A tyrosine on a strand of the target, a MORN repeat variant from Pseudomonadota, lay beneath the third helix of an 89-residue minibinder, in a site shared with other aromatic side chains and several lysines.

Target sequence: MQGKTRYANGQPVFRQEDELLTYYFKTGLKKAQGRSVAGVMQGEWLFWRETGELWQIGHFRDGVKHGDWLRLARDGSVEKRETFAEGKAVRGAAP

Starting binder: MTDAEFDRLLRPNGNAAALVKAVRETYRARGRMSRAEFRRRISKVLAHANAHLEVLLTNSEGSRGDPVYRRQVGELKALRAVLERLLRQ

In silico complex, binder last:
Amino acid sequence: MQGKTRYANGQPVFRQEDELLTYYFKTGLKKAQGRSVAGVMQGEWLFWRETGELWQIGHFRDGVKHGDWLRLARDGSVEKRETFAEGKAVRGAAP
Amino acid sequence: MTDAEFDRLLRPNGNAAALVKAVRETYRARGRMSRAEFRRRISKVLAHANAHLEVLLTNSEGSRGDPVYRRQVGELKALRAVLERLLRQ
């Protein structure tokens, strides 16, 4: 059924294992991972650079951005933070 | 628009097939629910489609030229366009 979900080089674009959904780069490294049920993303989602470093940590609630969304520098420090409530960014810091 | 016309408008989607199924079922049942309930259900699917699209578009420099990647992005954008059209009616 899902054979058409592979890159031209044969690597999977994504894999659903129970409630865990993983998207991949065409190199085979993880691109994004988190919980998804019937297409509805929930909870913490992790995002990686193609080189393997964690790049972003975010959260979904009922498929909508929720809570803190952090973008990380290559050394792991936080470069950017946005907070969402019900899918809308909450203005808190910058003018 | 008939069910058959709608089914032809709604494209297959490999990485969000459950969402396509949900839209189809909701559209086919539209006469058995209020307009407000129909809009609520379509809006929820739209939010889910946007979440998948964001995941695909994020950090995509190395994949942007890949034809399968571009097709999957296009399929989600097409789904989004159908959902937005339904909400405008």

All structures and effects on binding came from computational prediction, and none was measured. Each mutant was built on and compared with the baseline, the best design up to that point. Substitutions always refer to the binder.

## Mutant 1: H52M/G62R/D66N

Binder H52 hydrogen-bonded to target Y23 and the G39 backbone and lay against M41. In the binder's loop, G62 grazed target K26 and E50, and D66 met target Y7. The mutant ranked far lower and could not be placed reliably. Methionine could not reproduce the histidine's hydrogen bonds, one possible cause.

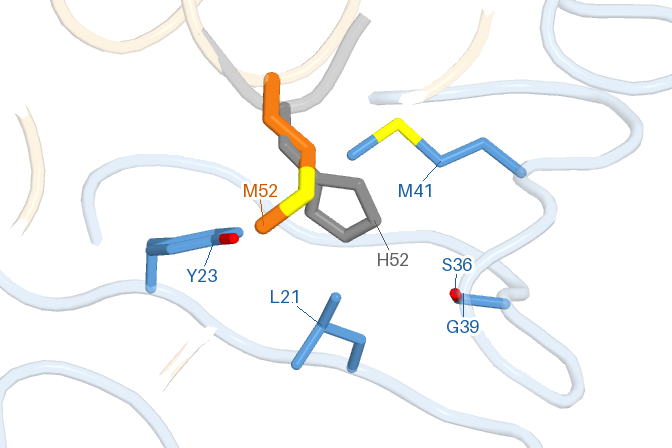
H52M overlaid on the baseline pose, with the old side chain gray, the new one orange and target residues, including Y23, G39 and M41, blue. The close-ups each come from a single predicted structure, whose polar contacts are dashed; the text counts only contacts that most of the models share.

## Mutant 2: A51W/E54V/L56V

On helix 3, A51 touched target F60, E54 formed a salt bridge with target K65, and L56 contacted target Y23 and K31. Replacing them gave a far worse ranking. No dependable pose emerged, perhaps because of crowding by tryptophan or the missing charge pair.

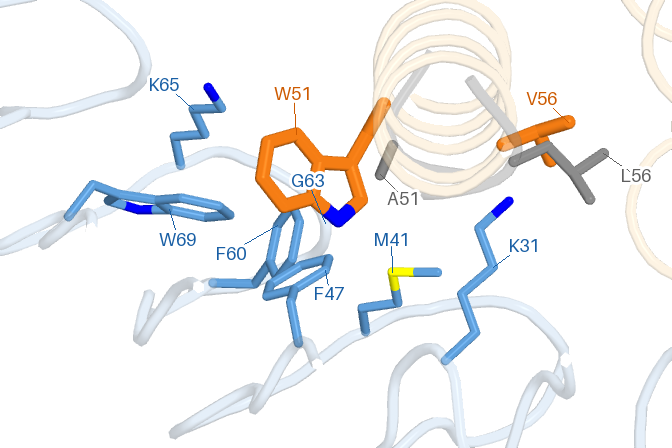
A51W and L56V overlaid on the baseline pose near target K31, F60 and K65.

## Mutant 3: T58G/D66N/V68M

Binder T58 rested on target W55 and bonded through its backbone to K31, while binder D66 and V68 met target Y7 and R6, respectively. This mutant ranked lower. Its placement was uncertain, and glycine may have loosened the loop.

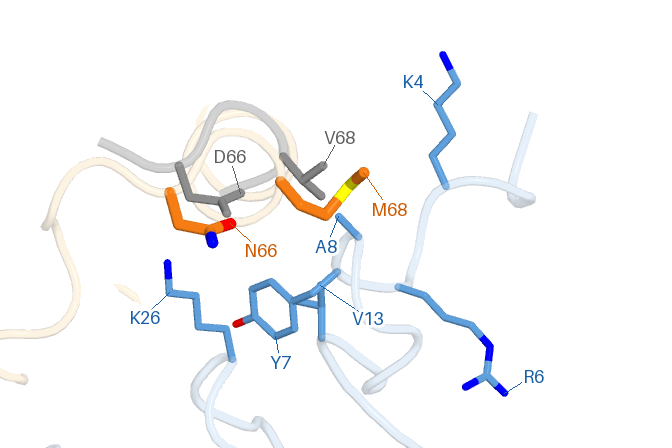
V68M and D66N near target R6, Y7 and K26.

## Mutant 4: L76Y

L76, on helix 4, had no consistent target contact. The tyrosine mutant was predicted to bind more tightly and became the baseline. Y76 only brushed target Y23, but binder S63 and Q72 gained hydrogen bonds to target Y7 and the K4 backbone, respectively, suggesting an indirect improvement in seating.

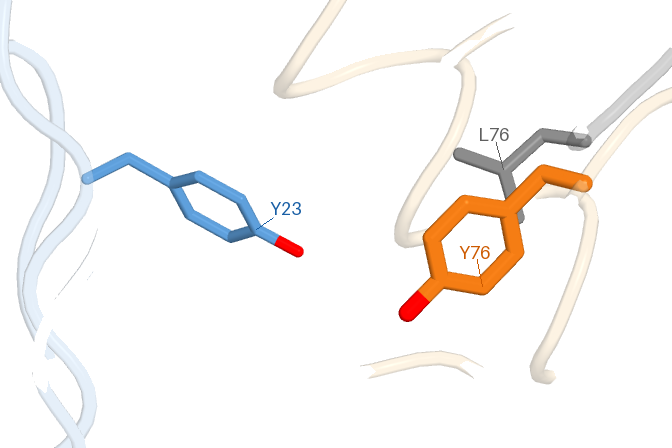
L76Y beside target Y23.

## Mutant 5: H52T/N59I/D66W

Binder H52 engaged target Y23, G39 and M41, and N59 touched target F25. D66 now contacted target Y7, the A8 backbone and, through a salt bridge, K26. Predicted binding was far weaker after substitution. The pose was unresolved, plausibly because polar contacts at 52 and 66 were removed together.

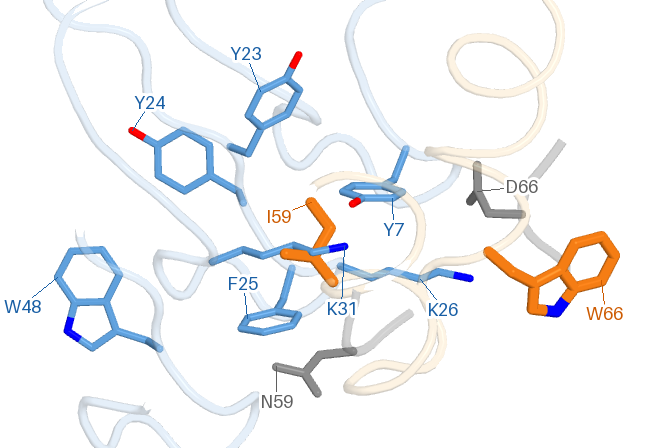
N59I and D66W overlaid on the baseline pose near target Y7, F25 and K26.

## Mutant 6: G14Y/V55F/T58E

Binder G14 skimmed target F14, V55 nestled against target Y23, M41 and F47, and T58 met target K31 and W55. The combination ranked far worse, with no convincing placement. Phenylalanine may have overfilled the valine's space, although its effect was not isolated.

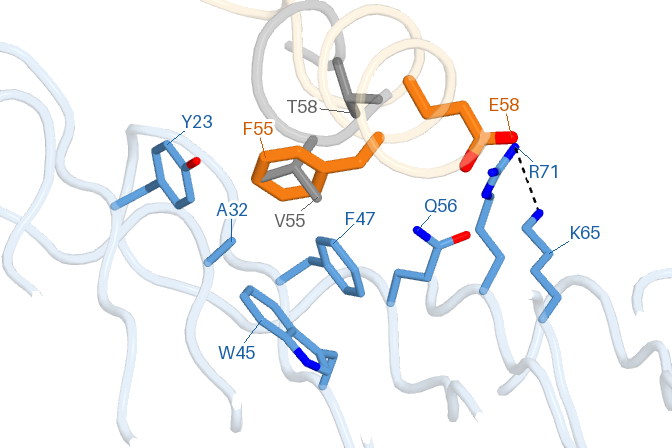
V55F and T58E near target Y23, W45 and F47.

## Mutant 7: H48Q

H48, on helix 3, lay against target V40 and D62 and bonded to the D62 backbone. The ranking hardly moved, so histidine stayed. Glutamine kept target V40, reached G63 and bonded to the M41 backbone, apparently an even exchange.

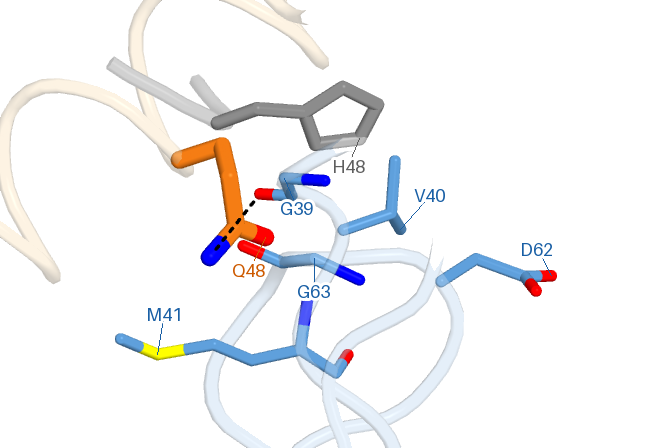
H48Q among target V40, M41, D62 and G63.

## Mutant 8: N13I

The binder's loop residue N13 made no lasting contact with the target. Its mutant ranked about level and was set aside. Isoleucine found no partner either, which probably explained the indifference.

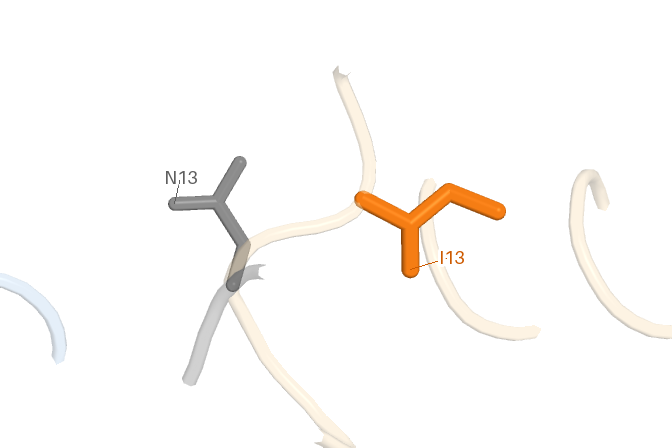
N13I, with the baseline overlaid on the new pose and no target residue close enough to draw.

## Mutant 9: V55W

V55, on helix 3, fitted against target Y23, M41 and F47, with a backbone hydrogen bond to K31. Tryptophan alone sent the design far lower in rank and left its pose uncertain. Together with the mutant containing V55F, this suggested a hydrophobic space too tight for aromatic rings.

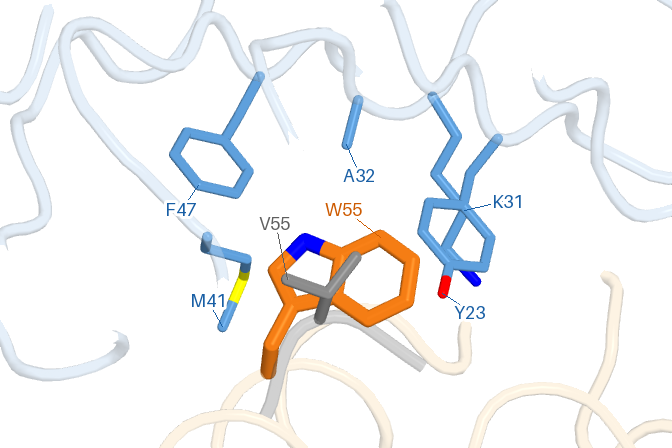
V55W among target Y23, M41 and F47.

## Mutant 10: A51Q/E84R/R85E

Binder A51 touched target F60, whereas E84 and R85 on helix 4 had no regular partners. This mutant ranked higher, and all three substitutions were retained. Q51 still met target F60, binder H48 gained target G63, and V55 lost target M41. These small shifts did not clearly explain the gain.

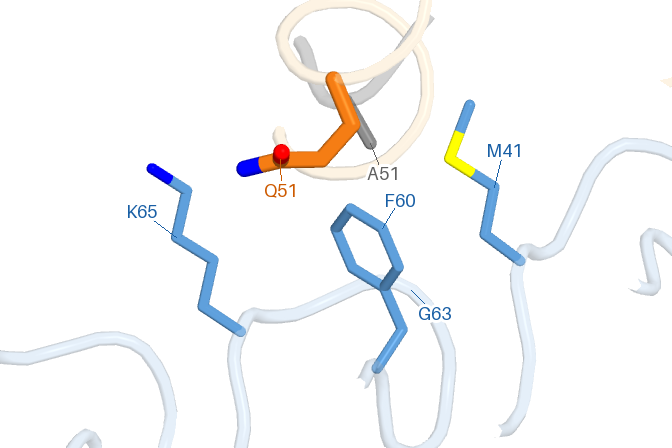
A51Q near target M41, F60 and K65.

## Mutant 11: H48A

Binder H48 now leaned on target V40 and G63. The alanine mutant ranked better and replaced the baseline. A48 touched only target V40, so a small side chain may have let helix 3 settle more comfortably than histidine or glutamine had.

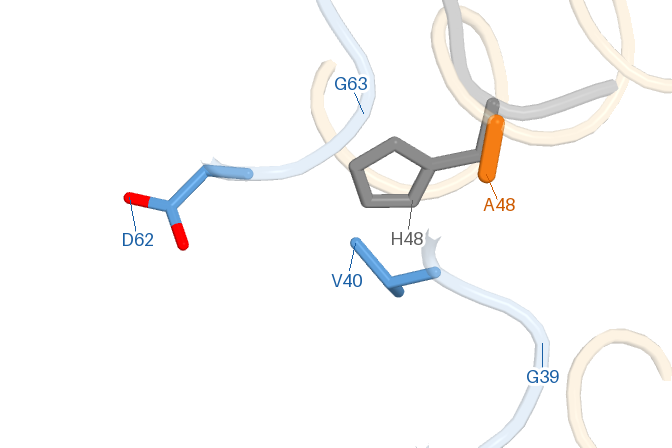
H48A beside target V40, D62 and G63.

## Mutant 12: H52F/E54K/Y69Q

Binder H52 bonded to target Y23 and G39, E54 paired with target K65, and Y69 lay on target Y7. The mutant was predicted to bind far more weakly. It adopted a different pose, with F52 against target L54, L72 and R74 to G76, K54 unpartnered, and Q69 grazing target E44. Lost hydrogen bonds and a positive charge facing target K65 probably disfavored the original site.

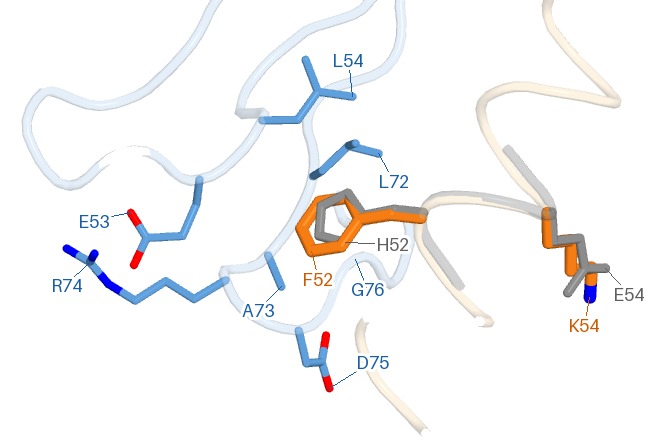
H52F and E54K, with the baseline overlaid on the new pose near target L54, L72 and R74.

## Mutant 13: L10K/N15Q/Q51A/S63A

Binder L10 lacked a stable partner, N15 contacted target F14, L21 and Y23, Q51 met target M41 and F60, and S63 bonded to target Y7. The set ranked higher and was carried forward. Q15 hydrogen-bonded to target Q16, both alanines preserved their packing, and K10 stayed unengaged. Binder K44 also gained a salt bridge with target D62. The new polar contacts may have helped, but no single substitution could be credited.

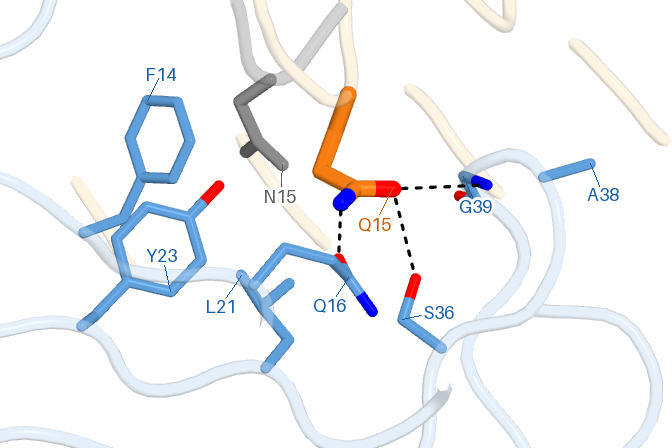
N15Q near target F14, Q16 and L21.

## Mutant 14: R8E

R8, on helix 1, made no sustained target contact. Reversing its charge left the ranking essentially unchanged, and arginine was kept. Glutamate was likewise unengaged, presumably too distant to matter.

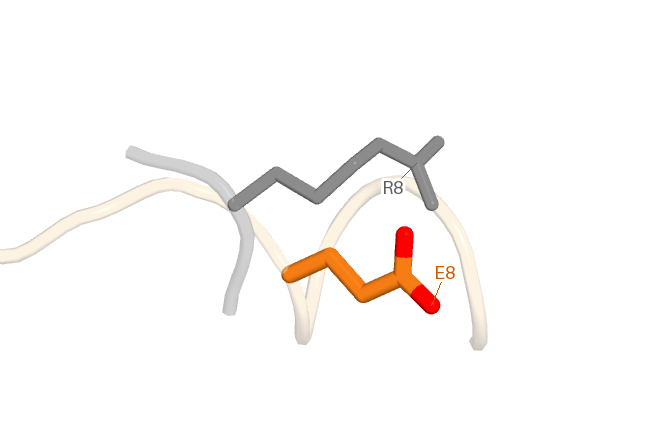
R8E, with no target residue close enough to draw.

## Mutant 15: Q15W/H52M/N59E/S60Y

Binder Q15 bonded to target Q16, and H52 to target Y23 and G39, while N59 touched target F25 and S60 brushed target K31. A far lower ranking followed, without a trustworthy pose. Loss of the histidine's bonds was again a likely contributor, though confounded by the other substitutions.

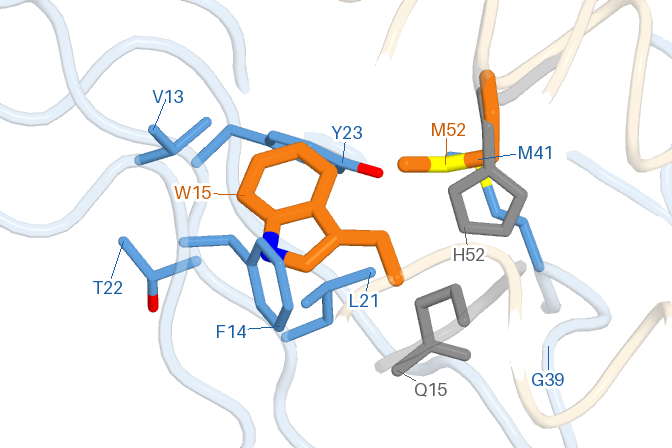
Q15W and H52M overlaid on the baseline pose near target F14, L21, Y23 and G39.

## Mutant 16: A18W/A63I/R71Q/Q72M

Binder A18 touched target A38, and A63 target Y7. R71 sat near the like-charged target K4, and Q72 bonded to that lysine's backbone while contacting target V13 and F14. The mutant ranked much like the baseline and was not adopted. W18 stayed on target A38, I63 added target F25, K26 and K31, Q71 met target M1, and M72 reached target T5. Lost polar contacts with target K4, K26 and K31 may have offset the extra packing.

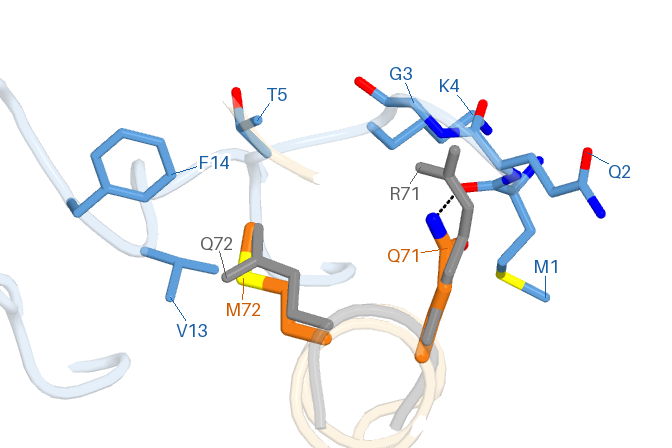
Q72M and R71Q near target M1, K4, T5 and F14.

## Mutant 17: P12A/G14P/E75I

Binder P12 and E75 had no persistent target contacts, and G14 only skimmed target F14. Tighter binding was predicted, and the substitutions were kept. A12 reached target K4, P14 and its neighbor N13 settled against target F14, and I75 remained unengaged. Proline may have stiffened the start of helix 2 while offering its ring to the phenylalanine, although it was not tested alone.

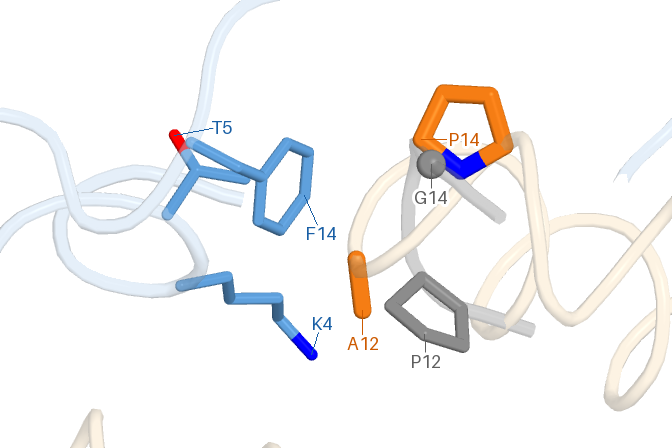
P12A and G14P beside target K4, T5 and F14.

## The resulting design

Mutant 17 was the best overall and ranked far higher than the start. It carried L10K/P12A/G14P/N15Q/H48A/S63A/E75I/L76Y/E84R/R85E, position 51 having returned to alanine, and its interface was predicted with confidence.

Final binder: MTDAEFDRLKRANPQAAALVKAVRETYRARGRMSRAEFRRRISKVLAAANAHLEVLLTNSEGARGDPVYRRQVGIYKALRAVLRELLRQ

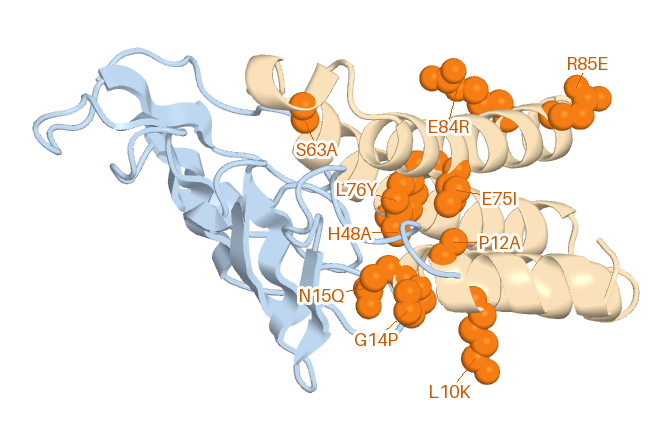
The final complex, with the target pale blue, the binder pale orange and side chains differing from the start as orange spheres.

The predictions favored a conserved core on helix 3: histidine at 52 to bond with target Y23 and G39, an acid at 54 facing target K65, and compact aliphatic residues at 55 and 56 against target Y23. Every improved design also kept T58 by target K31 and W55, and D66 by target Y7. Among these positions, only 55 was tested alone.

Around that core, the higher-ranking designs had alanine at 48 against target V40, alanine or glutamine at 51 against target F60, and tyrosine at 76. Proline at 14 on target F14 and glutamine at 15 bonding to target Q16 were favored as parts of larger sets. The predictions argued most directly against aromatic bulk at 55, and also against combinations that replaced H52 or removed the acids at 54 and 66.